# Designing a minibinder for signal peptidase I

The target is signal peptidase I from Actinopolymorpha pittospori.

Target sequence: MTATTGITGIRLMGVTSNSMAPTLLQGDHLLVARAGSRTARRGAIVVVRTPTSWREPLARLQRTAVGAVPDHLVKRVIGVGGDVVACCRADGQLTVNGVPLDEPYLPRAAGSAGSATFEVTVPAGHLWLMGDNRPESLDSRAMRVQGAGTVPAAQVRARILLTW

Starting binder sequence: RIFEVEIRIYIYRNGRLRRKLYLMFRVEADDEAELEREVRDIARRILKAIKAELAEDGDDGDGEIILEMDIFEREER

Co-folded model of the target and the binder:
């Protein structure tokens, strides 16, 4: 039995950072619907509640108070439970389970460049999240260096219906 | 010119109001004709998205949806 109607979970959110540029631009409006972990498929853009473990490292990296860290983040799902996500091939592509990841949402010139190399096996029930603005996004890559990179899928709160 | 657009959406089922949504956003437009075109397009896209979400939840989709809109010009914010 589904107790949730999609109607009660529809709301407007604003994009406040450039981490998803050019896919989502700072100042864009997002019409979102409440959603849970089942919507977090590889390639999807999700709204997640900021993991508690991320708040201190984000504040530190952004040189701001913990209370100023946003309660929600918008990122793209790059890996789901069981995936091995690795960066990068010689040409700068990510691989997922050894297969080069086709990322048409990235600017051609940008690729996946600018990151330290990594390889992570995503735990069951977790996600590997990255922003489309690869150089500017603080995401799973940066949080892994700080001791906690993957995000529980249970932190997913919404999916995007429309942007303008 | 900058306009503040308020949209209220009333969703009825079986003749009863089941949900009310409130959305507010800003639109930049050079004149009222441009404003009207942009707001109409945005409202249409919002309605379409809500109807699709209702259908995905298994609702029959025959319920009435009423959209009301108010637009206010912001002198210079």
């Amino acid at each position: 039995m589904t107790a949730t109607t999609g109607i009660t979970g529809i709301r407007l959110m604003g994009v406040t950072s450039n981490s998803m540029a050019p896919t989502l631009l700072q100042g864009d409006h997002l019409l979102v619907a409440r959603a849970g972990s089942r919507t977090a498929r590889r390639g999807a853009i999700v709204v997640v509640r900021t993991p508690t473990s991320w708040r201190e490292p984000l504040a530190r990296l952004q040189r701001t108070a913990v209370g100023a860290v946003p309660d929600h983040l918008v990122k793209r799902v790059i890996g789901v439970g069981g995936d091995v996500v690795a960066c990068c091939r010689a040409d700068g592509q990510l691989t997922v389970n050894g297969v080069p990841l086709d990322e048409p949402y990235l600017p051609r010139a940008a690729g996946s460049a600018g990151s330290a190399t990594f390889e992570v096996t995503v735990p069951a029930g977790h996600l590997w999240l990255m922003g489309d603005n690869r150089p500017e996004s603080l995401d799973s890559r940066a949080m892994r260096v700080q001791g906690a990179g993957t995000v529980p899928a249970a932190q997913v709160r919404a999916r995007i219906l429309l942007t303008w | 010119r900058i306009f503040e657009v308020e949209i209220r959406i009333y969703i009825y089922r079986n003749g009863r109001l089941r949900r009310k949504l409130y959305l507010m956003f800003r639109v930049e437009a050079d004149d009222e004709a441009e404003l009207e075109r942009e707001v109409r397009d945005i409202a249409r896209r919002i309605l379409k998205a809500i109807k699709a979400e209702l259908a995905e939840d298994g609702d029959d989709g025959d319920g009435e949806i009423i959209l009301e809109m108010d637009i206010f010009e912001r002198e210079e914010r």

All structures and binding outcomes described here are computed predictions, not measurements.

Step 1. The substitution is R to M at position 45, in the binder's helix, and the predicted effect is negative. Neither version can be placed reliably on the target, so no contacts explain the result. The starting sequence remains the working design.

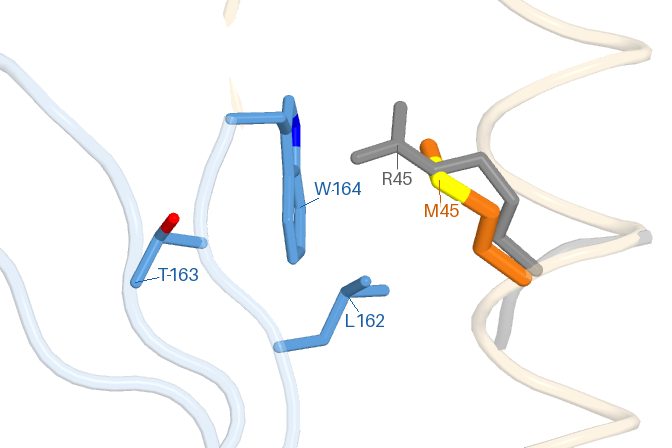
R to M at position 45, with the old side chain in gray, the new one in orange and target L162, T163 and W164 in blue. The close-ups each come from a single predicted structure, whose polar contacts are dashed; the text goes by what most predictions agree on, which may be fewer bonds.

Step 2. One helical turn along, A to M at position 49 has a negative predicted effect. Methionine offers more nonpolar surface than alanine, but the binder still has no definite position on the target.

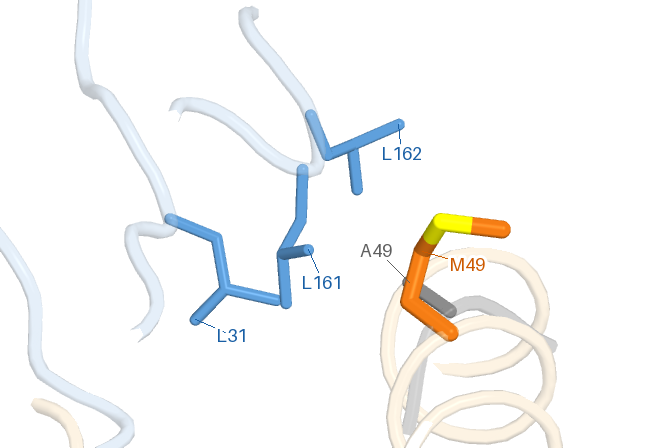
A to M at position 49, with target L31, L161 and L162.

Step 3. R to M at position 19, in the second strand, comes with L to Y at position 54, in the helix. The predicted effect is negative. With placement still uncertain, the loss cannot be traced to either substitution.

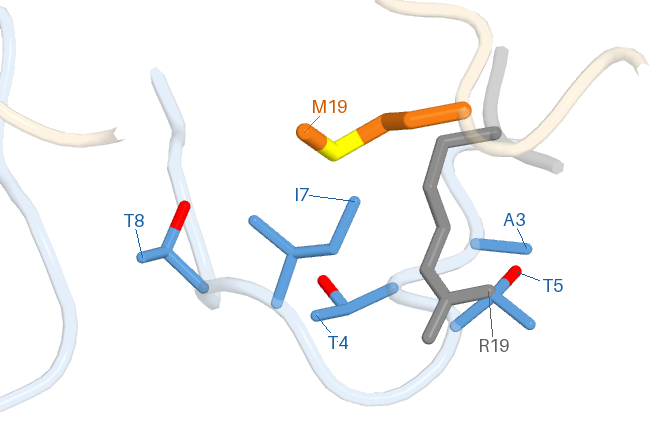
R to M at position 19, with target A3, T4, T5, I7 and T8.

Step 4. For R to T at position 45 and E to Q at position 53, the predicted effect is negative. Both trade a charge on the helix for a neutral polar group, and no dependable interface emerges to interpret.

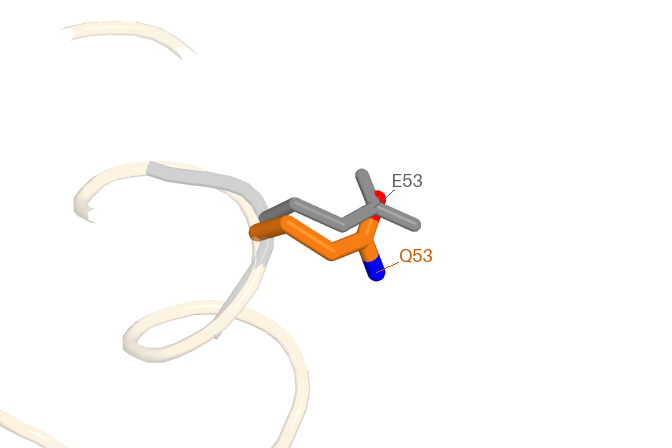
E to Q at position 53, with the old binder overlaid on the new pose and no target residue near enough to draw.

Step 5. F to I at position 25, D to N at position 57 and D to F at position 59 together have a negative predicted effect. They alter the second strand, the helix and a loop, respectively, but leave the docking unresolved and the cause unclear.

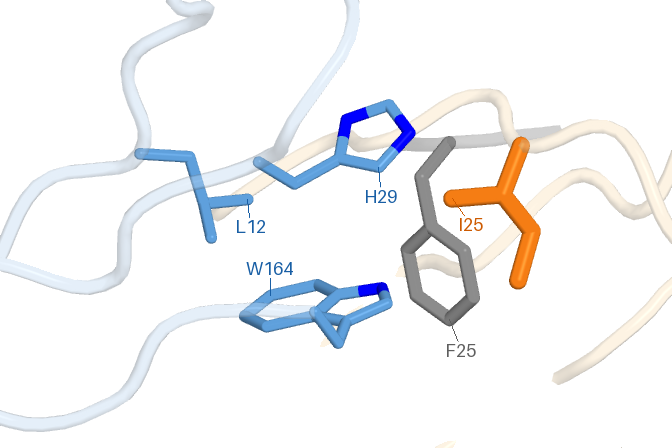
F to I at position 25, with target L12, H29 and W164.

Step 6. The second strand takes L to R at position 21, and the predicted effect is negative. A charge replaces a nonpolar side chain, though there are no trustworthy contacts to compare. The working design is still the starting sequence.

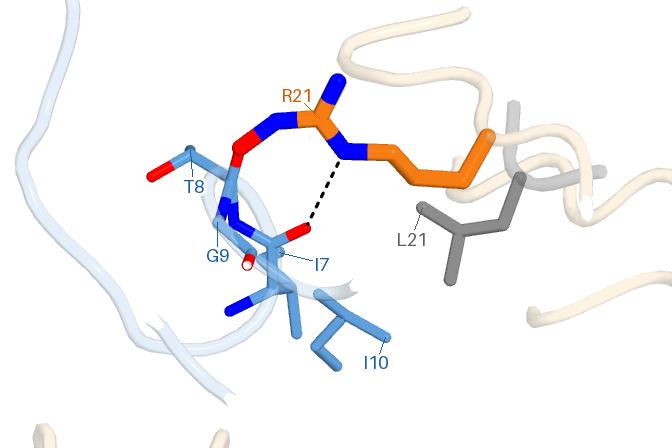
L to R at position 21, with target I7, T8, G9 and I10.

Step 7. R to E at position 19 is paired with E to R at position 38. The predicted effect is positive, and the binder now has a defined place on the target. Its E19 lies against target loop residues G6, I7 and T8, hydrogen bonding to both the backbone and side chain of T8. A carboxylate can accept bonds from backbone amides and threonine's hydroxyl, which may suit this loop. Binder R38, in the helix, makes no consistent contact, so E19 seems the likelier cause, although neither is tested alone. Both enter the working design.

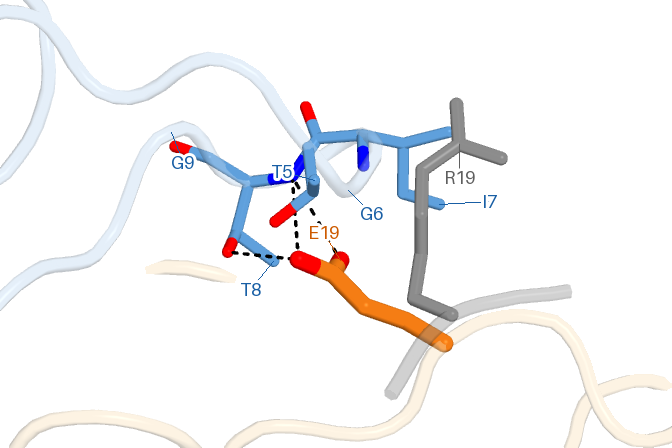
R to E at position 19, with target T5 through G9.

Step 8. With I to E at position 42, the predicted effect is strongly negative. Binder I42 reaches from the helix to rest against target W164, and after the substitution the binder loses its defined placement. A charged carboxylate is probably a poor replacement for hydrocarbon beside the tryptophan ring. The working design keeps I42.

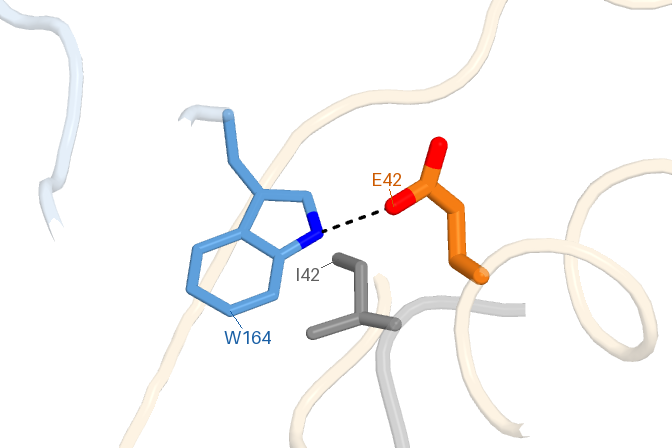
I to E at position 42, with target W164.

Step 9. This step combines L to K at position 23, F to R at position 25 and R to L at position 45, for a strongly negative predicted effect. Beforehand, binder L23 touches target L31, and binder F25 sits against target L12, H29 and W164. Binder R45 lies along target L162 and hydrogen bonds to the backbone of target T163. Afterward, no reliable arrangement remains. Putting positive charges against a largely nonpolar surface is a plausible cause, but so is removing arginine's hydrogen bond. None is kept.

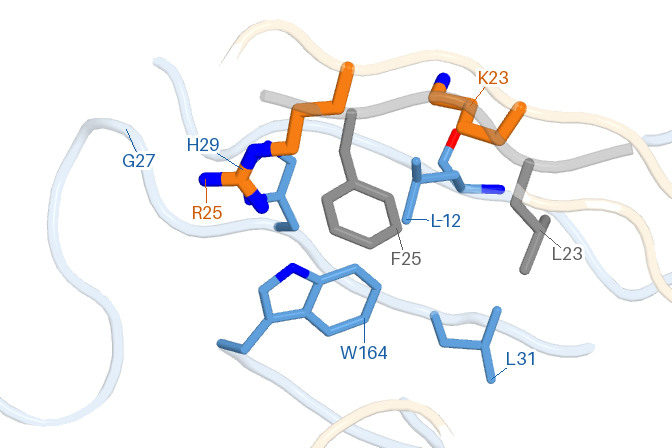
F to R at position 25 and L to K at position 23, overlaid on the earlier design's pose, with target L12, G27, H29, L31 and W164.

Step 10. In the helix, E to Y at position 53 has a strongly positive predicted effect. The glutamate forms a salt bridge with target R159 and touches target L161. Tyrosine gives up the bridge but fits against target T8, A33, R159 and L161, and hydrogen bonds to the backbone of target R34. Elsewhere, binder L23, I46 and A49 gain contacts with target R11, L31 and L161, respectively. The larger, less polar side chain appears to seat the whole interface better, and it joins the working design.

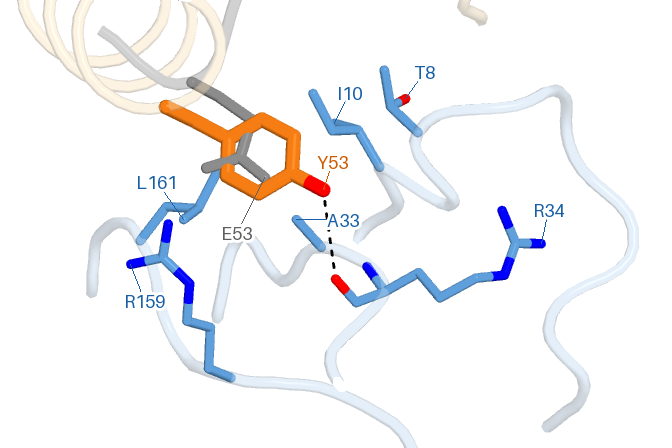
E to Y at position 53, with target T8, I10, A33, R34, R159 and L161.

Step 11. M to A at position 24, V to L at position 27 and I to V at position 46 give a roughly neutral predicted effect. On the strand, position 24 only grazes target L12 either way, and binder L27 just reaches target W164. On the helix, V46 preserves isoleucine's contacts with target L31 and W164 and adds target L162. The nonpolar character of the interface is conserved, which may explain the tie. The working design is unchanged.

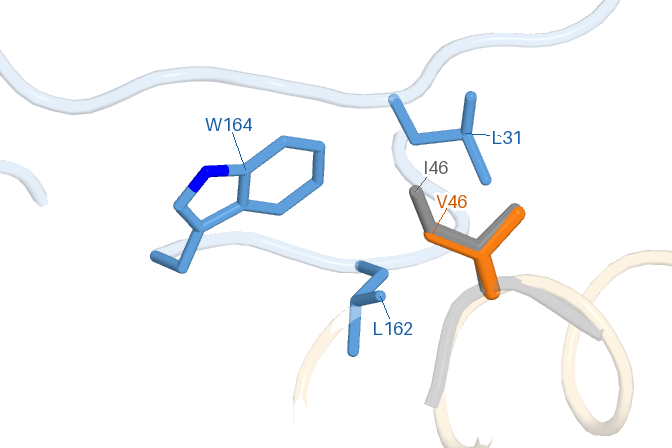
I to V at position 46, with target L31, L162 and W164.

Step 12. The substitutions are R to L at position 18, L to I at position 21 and G to A at position 61, and the predicted effect is positive. The contacts do not explain why: position 21 meets target I10 before and after, while positions 18 and 61 have no lasting contact. Isoleucine's preference for strands or a stiffer loop at position 61 might help, but neither idea is tested separately. All three carry forward.

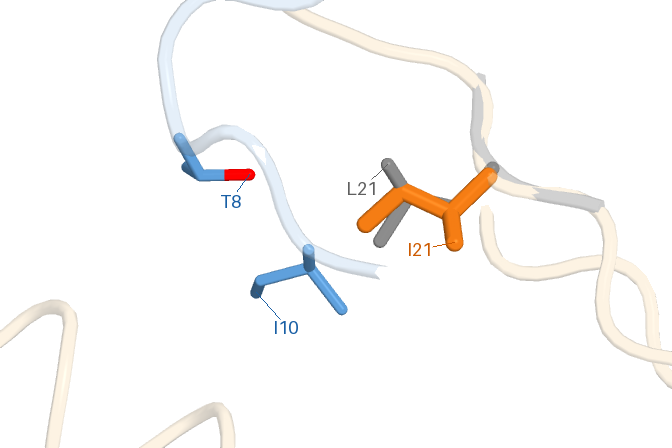
L to I at position 21, with target T8 and I10.

Step 13. A to K at position 33 and D to E at position 62 leave the prediction essentially unchanged. Neither binder position, one in the helix and one in a loop, engages the target steadily in either version. Binder I46 loses its contact with target L31 at no evident cost. The pair is not adopted.

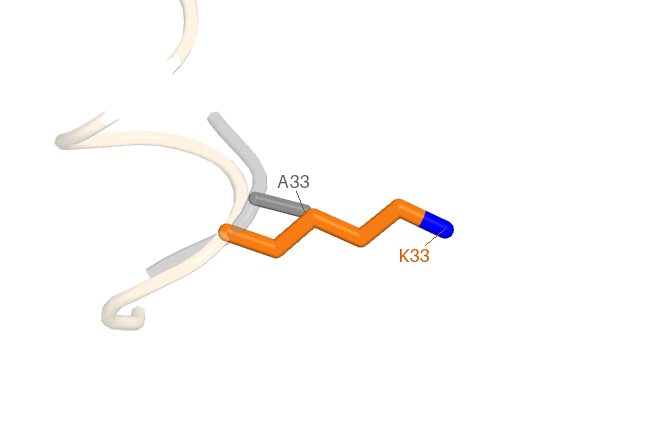
A to K at binder position 33, with no target residue near enough to draw.

Step 14. L to F at position 23, M to Y at position 24 and E to K at position 56 have a negative predicted effect. Binder F23 retains leucine's contacts with target R11, L12 and L31 and adds target I10, which binder Y53 now reaches too. Position 24 still only brushes target L12, and binder I46 parts from target L31. Meanwhile, binder E56's salt bridge to target R159 disappears, and lysine finds no stable partner. That loss may outweigh the added contacts, though the bulkier rings could also be responsible. The working design stands.

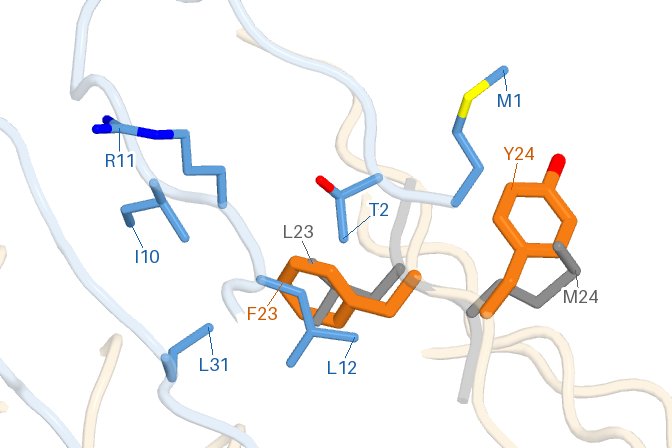
L to F at position 23 and M to Y at position 24, with target M1, T2, I10, R11, L12 and L31.

Step 15. For A to L at position 49, the predicted effect is negative. Alanine touches target L161, while leucine touches target L162 as well. Binder Y53 gains a hydrogen bond to the backbone of target T8, but binder R45 loses its own to target T163. The extra bulk may nudge the helix out of a better fit, and alanine stays.

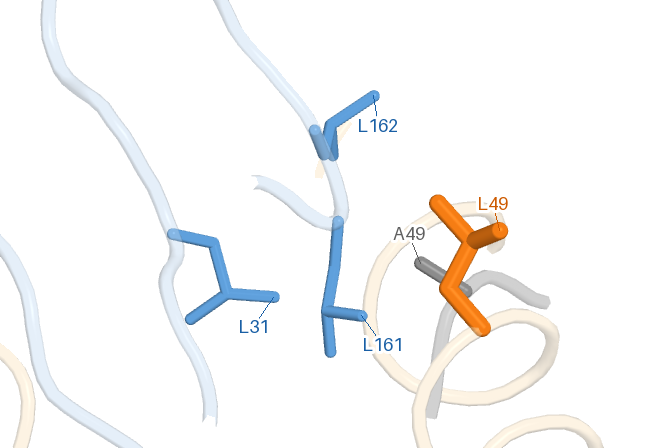
A to L at position 49, with target L31, L161 and L162.

Step 16. Y to L at position 53 is about neutral in predicted effect. Leucine keeps target T8 and L161 as neighbors and adds I10, while giving up target A33, R159 and the hydrogen bond to R34. Binder E19 gains a bond to the backbone of target G9, and binder L23 and A49 lose touch with target L12 and L161, respectively. This suggests that the gain in step 10 owes more to nonpolar bulk than to tyrosine's hydroxyl. The working design retains Y53.

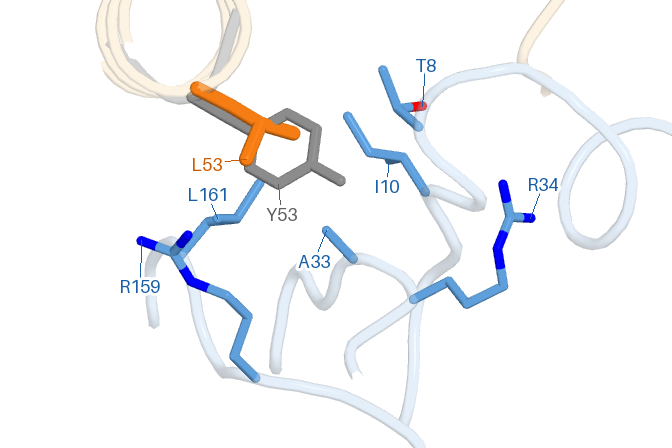
Y to L at position 53, with target T8, I10, A33, R34, R159 and L161.

Step 17. With R to E at position 26, D to E at position 62 and R to K at position 74, the prediction shows little change. Strand position 26 only skims target H29 with either charge, and the two loop positions have no consistent target partner. All are probably too peripheral to matter, and none is carried forward.

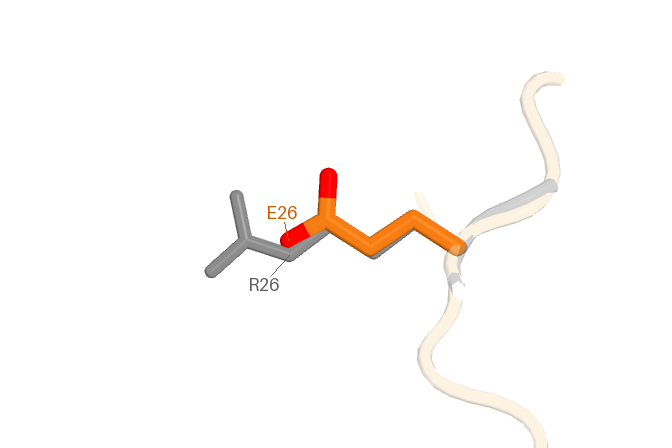
R to E at position 26, with no target residue near enough to draw.

Step 18. Y to R at position 53 and E to M at position 56 have a strongly negative predicted effect. Binder R53 still meets target T8, A33 and L161, but lacks the hydrogen bond to target R34 and brings a positive charge close to target R159. Binder M56 touches that same arginine without glutamate's salt bridge, and binder L23 loses target L12. Adding repulsion while removing attraction likely explains the drop, though the two cannot be separated. Neither substitution is kept.

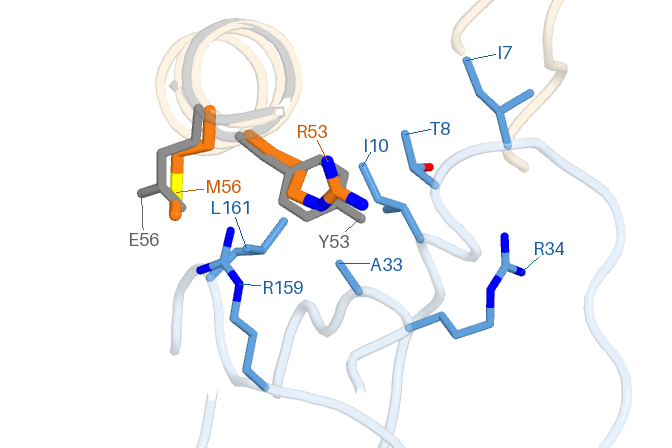
Y to R at position 53 and E to M at position 56, with target I7, T8, I10, A33, R34, R159 and L161.

The best design overall carries the substitutions from steps 7, 10 and 12. Its predicted binding is far better than that of the starting sequence, and its interface is modeled with confidence.

Final binder sequence: RIFEVEIRIYIYRNGRLLEKIYLMFRVEADDEAELERRVRDIARRILKAIKAYLAEDGDDADGEIILEMDIFEREER

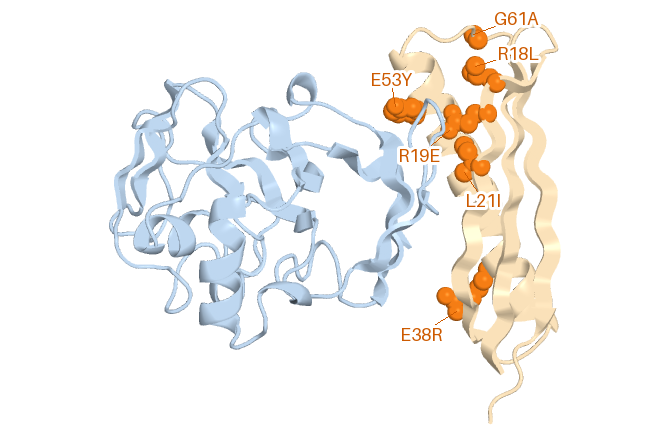
The final complex, with the target in pale blue, the binder in pale orange and side chains that differ from the start as orange spheres.

Against this target, the predictions favor a nonpolar face built from the binder's second strand and helix. Binder I21, L23, F25, I42, I46, A49 and I50 together cover target I10, L12, L31, L161, L162 and W164. Position 49 does better with alanine than with the larger residues tried, whereas position 53 favors a bulky, uncharged side chain, with tyrosine and leucine about equal.

Around that face, the predictions favor matched polar groups: glutamate at binder position 19 to hydrogen bond with target I7 and T8, arginine at 45 to reach the backbone of target T163, and glutamate at 56 to pair with target R159. The evidence for these is less direct, since it comes mostly from combined substitutions. The predictions argue against a charge at binder position 42, probably against charges at 23 and 25 too, and against positive side chains facing target R159.